A tryptophan on a loop is the most distinctive residue of this site on a cupin domain-containing protein from Gaiella sp. The binder was a nanobody (VHH). All structures and changes in binding came from prediction, with nothing measured.

Target: MSYKALDADEMNVTWGTFRMVRHELGGTAFGLNQIDFPPYKVGPEHDEMQSGQEEIYYCISGSGTLTIDGDPVELRPGRYILVSPDAKRHPEAGEDGMSFICAGGVPGGVYEPWVPPEE

Starting nanobody: QVQLQESGGGLVQAGGSLRLSCAASGRISSIYEMGWFRQAPGTEREFVAAIDLSDGDTYYADSVKGRFTISIDKAKNTVYLQMNSLKPEDTAVYYCAALRFISILQLHEYWGQGTQVTVSS

Computed backbone of the complex, before any changes:
């Protein structure tokens, strides 16, 4: 097959929160997850120095904040945010929750797909 | 590695209570969240409750709000699910789960073996 298509509700949902979209589709060239936070959920602060990945965040619905090196940047439908690998970032959902995606790849390099642990 | 060991399942009459336990061992310092999921025969595994280990916030599925309480004993690295006012619809295998966060694109999930909860009418 030259393509694979899945609706979000056809994918496994880790913890009611994480859809590992790249893994579900079988892609190998870049990472992509969809994340659905309930209201006010705060995600862990991290950087991407170990992976070397730059990331783009995009909000599908709801709203929230992506705090980048201490600078709160609004994440809302229609806004795209590029984050370099060395920046510390964390997302936080607003009062209505937030559904967002994050895509990632290695500048000038090869993406190495992460594989969930076998059951 | 993270290992999860559940206990506390069993048979109980409707309206009764059970308390599930999940002891975590191994490399537990990077665990971001722990929680409980359940699966009845012929259905998909569904979320029940979770606790964020960084701030203690708790999250519940609508079907269990007000009846179930998740908590943690940090000294024992053990998460509990107190299940009150049990209904036949709560019958399922209950799985303890832990989520280790590496990055937003790389999460490691760990699962226990499951413990059966059966609620008779």
């Amino acid at each position: 097959m030259s393509y694979k298509a899945l609706d979000a509700d056809e994918m496994n949902v880790t913890w009611g929160t994480f859809r590992m979209v790249r893994h579900e589709l079988g892609g190998t060239a870049f990472g992509l997850n969809q994340i659905d936070f309930p209201p006010y959920k705060v995600g862990p602060e991290h950087d991407e120095m170990q992976s070397g990945q730059e990331e783009i965040y995009y909000c599908i619905s709801g709203s929230g904040t992506l705090t980048i090196d201490g600078d709160p940047v609004e994440l809302r439908p229609g806004r795209y945010i590029l984050v370099s690998p060395d920046a510390k970032r964390h997302p936080e959902a607003g009062e209505d929750g937030m559904s967002f995606i994050c895509a990632g790849g290695v500048p000038g390099g090869v993406y190495e797909p992460w594989v969930p642990p076998e059951e | 590695q993270v290992q999860l060991q559940e206990s506390g399942g069993g048979l109980v009459q409707a309206g009764g209570s059970l308390r599930l336990s999940c002891a975590a061992s191994g490399r537990i310092s990077s665990i971001y969240e722990m929680g409980w999921f359940r699966q009845a025969p012929g259905t998909e595994r569904e979320f029940v409750a979770a606790i964020d280990l960084s701030d203690g916030d708790t999250y519940y599925a609508d079907s269990v709000k007000g009846r179930f309480t998740i908590s943690i004993d940090k000294a024992k690295n053990t998460v509990y699910l107190q299940m009150n006012s049990l209904k036949p619809e709560d019958t399922a295998v209950y799985y303890c789960a832990a989520l280790r966060f590496i990055s937003i694109l790389q999460l490691h999930e760990y699962w226990g073996q499951g413990t059966q909860v059966t609620v008779s009418s």

Numbering runs sequentially along each chain, without an antibody scheme. At the start, the binder's Glu33, Phe37, Ala50, Ala97 and Leu99 surrounded that tryptophan, Trp15. Binder Glu33 and Asp52 formed salt bridges with target Lys41, while CDR3 reached the target's strands through Ile104 and Leu105. Each round was compared with the reference, the best design so far.

## Round 1

Phe101Ala + Leu105Phe + Gln106Trp, all in CDR3, was inferior by the score. The original residues had touched the target at Pro44 and His46, along the strands, and at Trp114, respectively. The variant could not be placed reliably, so its contacts offered no explanation.

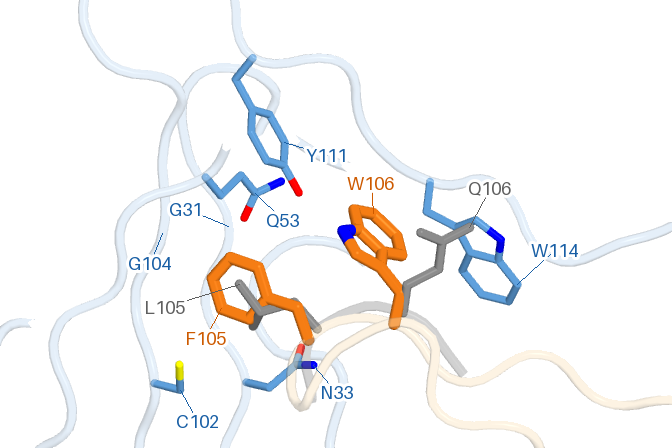
Leu105Phe and Gln106Trp near target Asn33, Cys102 and Trp114, with old side chains gray, new ones orange and target residues blue. Only one of the repeated predictions is pictured each time, with dashes for its possible hydrogen bonds; the discussion ignores those that don't recur across predictions.

## Round 2

Gln106Leu + Leu107Ile + His108Trp was far inferior. In this CDR3 stretch, Leu107 had rested on target Phe18, both neighbors had touched target Trp114, and His108 had also hydrogen-bonded to it. The modelled binding position was again uncertain, and no single substitution could be blamed.

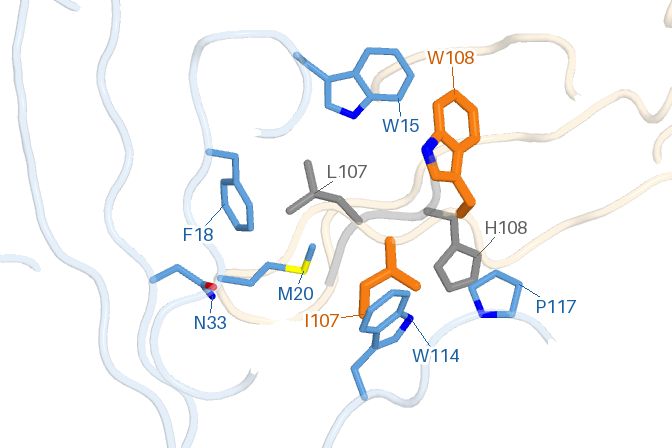
Leu107Ile and His108Trp near target Phe18, Met20 and Trp114.

## Round 3

Tyr32Phe + Leu107Phe scored about level with the reference. Without its hydroxyl, CDR1 residue 32 lost its hydrogen bond to target Lys41 but stayed against Pro44. Phe107 extended from target Phe18 to Thr14 and Met20. Loss and gain may have cancelled, and the starting design was kept.

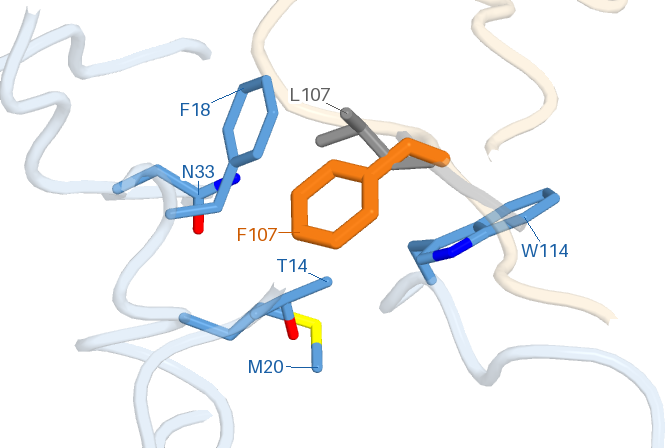
Leu107Phe near target Thr14, Phe18 and Met20.

## Round 4

Phe101Thr + Leu107Tyr was far superior by the score and became the reference. Thr101 gave up the ring's packing on target Pro44 and His46, and Tyr107 lay against Met20 instead of Phe18. Elsewhere, framework Phe47 met target Trp15 and Gly16. Target Lys41 gained a salt bridge with binder Asp55 while losing its bonds to Tyr32 and Glu33. The benefit may have come from this wider rearrangement.

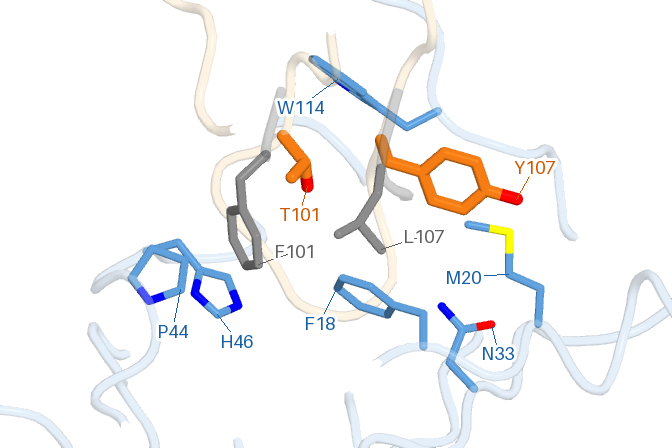
Phe101Thr and Leu107Tyr near target Met20, Pro44 and His46.

## Round 5

Arg100Glu + Gln106Glu + Glu109Ile, in CDR3, proved inferior. Residue 100 moved from target Pro116 to Trp114, and Glu106 added a hydrogen bond to target Tyr111. Ile109 lay against target Trp15 but could not keep the glutamate's hydrogen bond. That loss, or the added negative charge facing an acidic target, may have outweighed the gain.

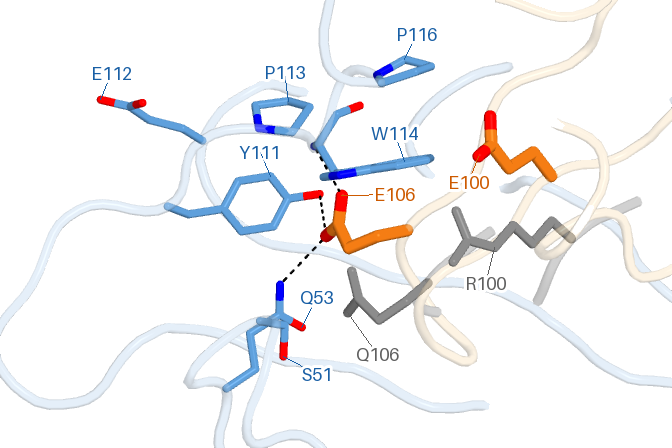
Gln106Glu and Arg100Glu near target Gln53, Tyr111, Trp114 and Pro116.

## Round 6

Thr101Phe alone was far inferior by the score. The restored ring packed against target Pro44 and His46, where threonine had no stable contact. However, binder Phe47 left target Trp15 and Gly16, and Glu33 replaced Asp55 at target Lys41. This reversal isolated position 101 as a contributor in round 4: the ring apparently bought local packing at the cost of a better overall fit.

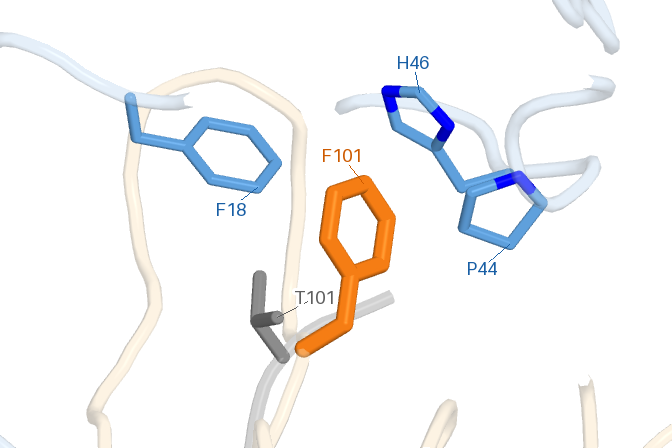
Thr101Phe near target Phe18, Pro44 and His46.

## Round 7

With Leu99Tyr, the design was inferior to the reference. The larger CDR3 side chain kept target Trp15 and also reached Phe18, but binder Gln106 lost its hydrogen bond to target Gln53. A ring here may have nudged the rest of the loop out of place.

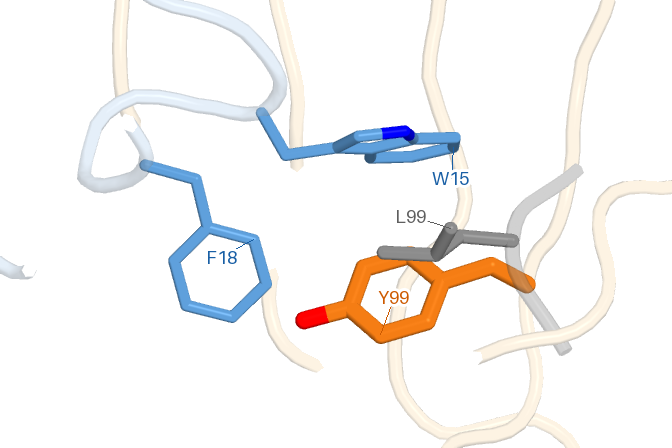
Leu99Tyr near target Trp15 and Phe18.

## Round 8

Leu105Ser left the score essentially unchanged and was not kept. Leucine had packed on the target's strands, including polar Asn33 and Glu55. Serine covered less surface but hydrogen-bonded to target Gln53 and Glu55, and its backbone paired with that of Leu32. In this partly polar spot, hydrogen bonds seemed able to replace hydrophobic bulk.

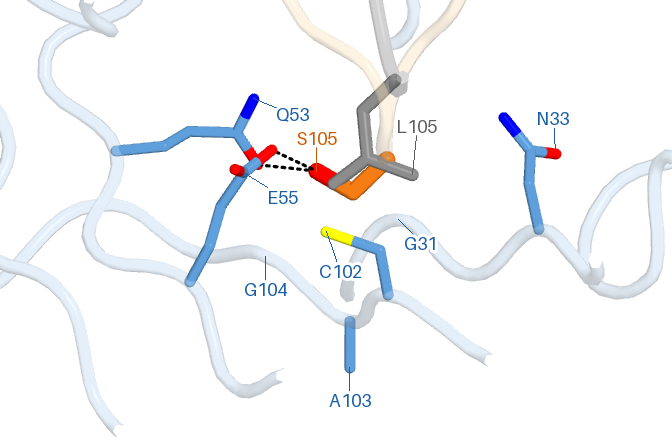
Leu105Ser near target Asn33, Gln53, Glu55 and Cys102.

## Round 9

Ile104Phe was neither superior nor inferior. The ring retained isoleucine's contacts with target Ile35 and Cys102 and the backbone hydrogen bond to Asn33, and it also reached target Phe18, Phe37, His46, Pro91 and Phe100. The contacts did not explain why filling this largely hydrophobic pocket brought no gain. The reference kept isoleucine.

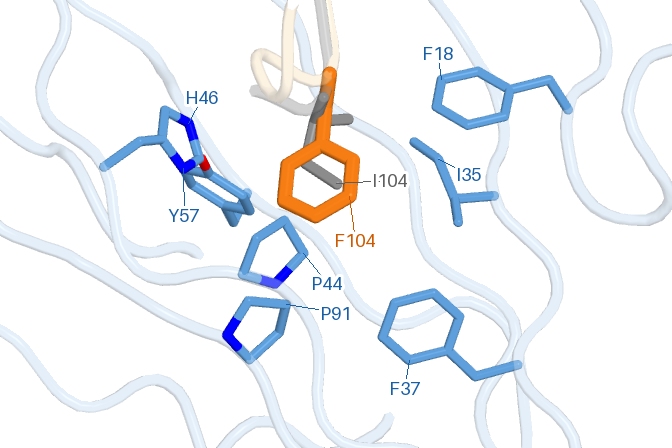
Ile104Phe among target Phe18, Ile35, Phe37, His46 and Pro91.

## Round 10

Tyr32Gln + Tyr59Met + Ile104Thr came out far inferior. Gln32 let go of target Pro44. In CDR2, Met59 kept target Gly16 but lost Thr17, Pro38 and the hydrogen bond to Lys41. That lysine also traded binder Asp55 and Asp57 for Glu33. Thr104 hydrogen-bonded to target Tyr57 but left Ile35. Lost packing and the disturbed lysine contacts were both plausible causes.

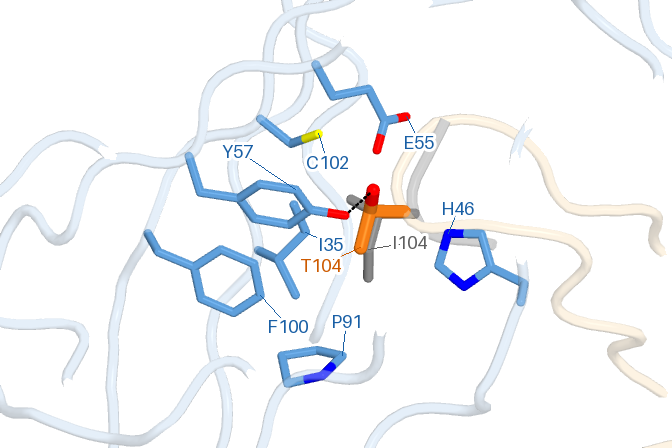
Ile104Thr near target Ile35, Tyr57 and Cys102.

## Round 11

Glu33Met, in CDR1, was far superior by the score and was carried forward. Both side chains packed against target Trp15, but the glutamate had lacked its salt bridge to Lys41 in the reference. Methionine probably suited the indole ring better, offering a flexible nonpolar surface with no charge to bury. Framework Arg45 also gained contact with target Pro117.

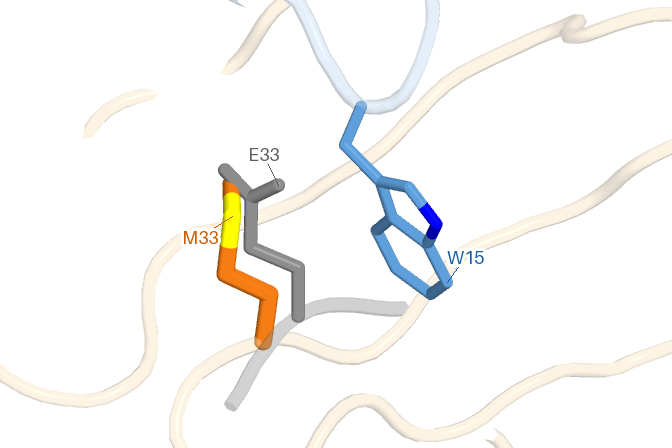
Glu33Met beside target Trp15.

## Round 12

The score ranked Tyr59His + Leu105Gly + Tyr107Phe as inferior. His59 lost target Thr17 and the hydrogen bond to Lys41. Gly105 abandoned the strands, making only a backbone hydrogen bond to target Tyr111, and Phe107 held target Trp15 and Phe18 but not Met20 or Trp114. Unlike serine, glycine had no side chain to compensate for the missing leucine, though the three effects could not be separated.

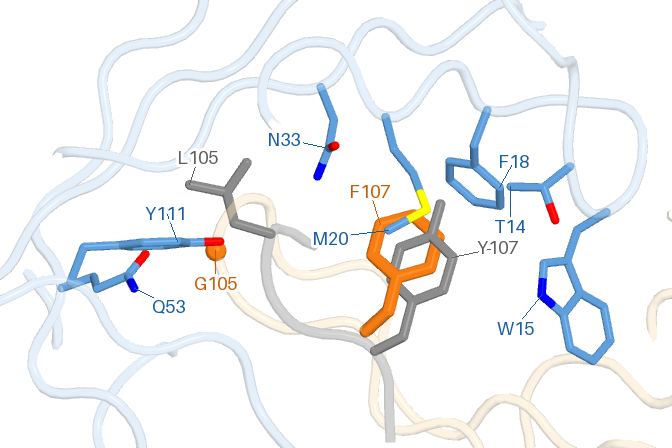
Leu105Gly and Tyr107Phe near target Phe18, Met20, Asn33 and Tyr111.

## Round 13

Asp55Thr + Leu99Ala + Ser103Pro was inferior, and the binder shifted on the target. Thr55 only grazed target Lys41, where aspartate had formed a salt bridge, while Ala99 still touched Trp15. Pro103 exchanged a hydrogen bond to target Glu48 for packing on His46. Neighboring Ile104 lost its hold on target Asn33, Ile35 and Cys102, perhaps because proline constrained the backbone.

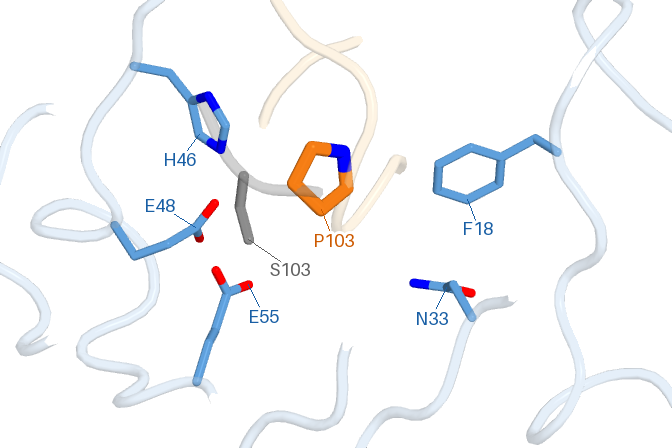
Ser103Pro near target Asn33, His46 and Glu48, with the old binder overlaid on the new pose.

## Round 14

Ile104Phe + Leu105Ser + Tyr107Leu was superior by the score and replaced the reference. Phe104 filled the pocket more fully than isoleucine, and Ser105 traded some packing for hydrogen bonds to target Gln53 and Glu55, which binder Ser103 now bonded as well. Leu107 kept target Phe18 and Met20 but released Trp15 and Trp114. The first two substitutions had each been neutral before Met33 was present. They may have complemented each other, but none of the three could be credited alone.

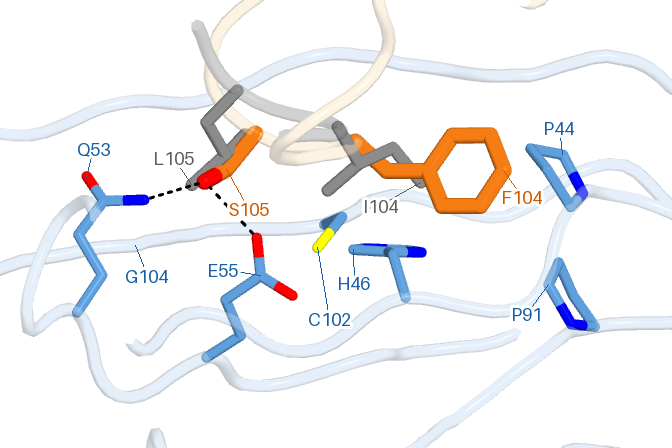
Ile104Phe and Leu105Ser near target His46, Gln53, Glu55 and Pro91.

## Round 15

Tyr32Met + Ala50Gly + Tyr110Ile gave an inferior design. Met32 kept target Pro44 but lost Phe18. Gly50, in CDR2, lacked the methyl that had touched target Trp15, and Ile110, in CDR3, no longer reached target Trp114 or Pro117. Each removed nonpolar packing, which likely accounted for the decline.

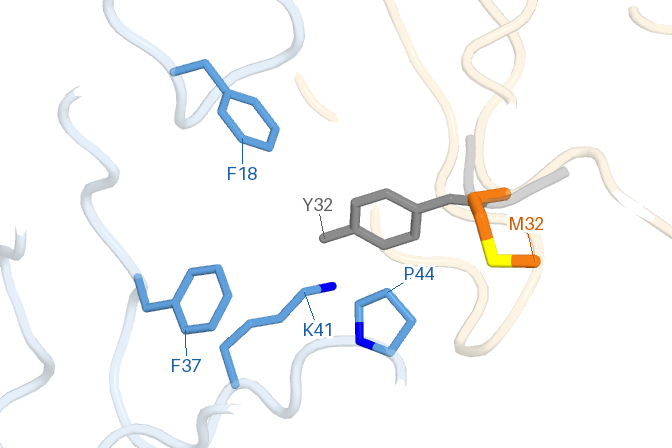
Tyr32Met near target Phe18 and Pro44.

## Round 16

Glu109Tyr roughly tied with the reference and was not adopted. Tyrosine gave up the hydrogen bond and packing with target Trp15, lay against Trp114 and Pro116 instead, and kept the backbone hydrogen bond to Trp114. The exchange appeared to be an even one.

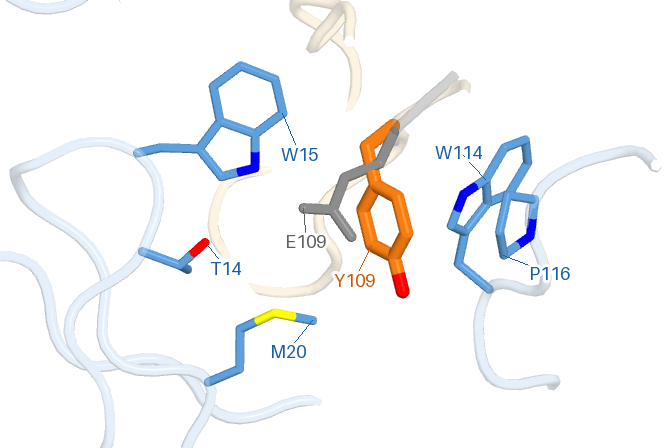
Glu109Tyr near target Trp15, Trp114 and Pro116.

## The resulting design

The best design was that of round 14, far superior to the start by the score and with a confidently predicted interface. It carried Glu33Met + Phe101Thr + Ile104Phe + Leu105Ser, with position 107 back at leucine.

Final nanobody: QVQLQESGGGLVQAGGSLRLSCAASGRISSIYMMGWFRQAPGTEREFVAAIDLSDGDTYYADSVKGRFTISIDKAKNTVYLQMNSLKPEDTAVYYCAALRTISFSQLHEYWGQGTQVTVSS

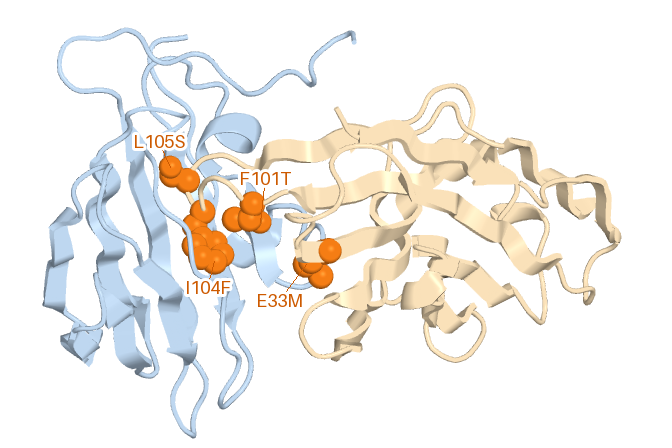
The final complex, with the target pale blue, the binder pale orange and side chains that differ from the start as orange spheres.

## What the target wants

The predictions favored a mostly nonpolar cradle for target Trp15, built from binder Met33, Phe37, Phe47, Ala50, Ala97 and Leu99. Target Lys41 was best served by the CDR2 aspartates 52, 55 and 57 together with Tyr59. The clearest single-position preferences were methionine over glutamate at binder 33 and threonine over phenylalanine at 101.

In CDR3, the favored arrangement put a hydrophobic residue at 104 in the pocket around target Ile35 and Cys102, flanked by serines bonding to target Gln53 and Glu55. Binder Leu107 covered target Phe18 and Met20, while Gln106, His108, Glu109 and Tyr110 held target Trp114.

The predictions argued against rings at binder 99 and 101. Less certainly, since these came in combinations, they disfavored proline at 103, threonine at 104, glycine at 50 or 105, and losing the aromatic rings at 32, 59 or 110. Extra contacts alone did not ensure better predicted binding, and the largest gains came with removing a ring or a charge that seemed to fit poorly.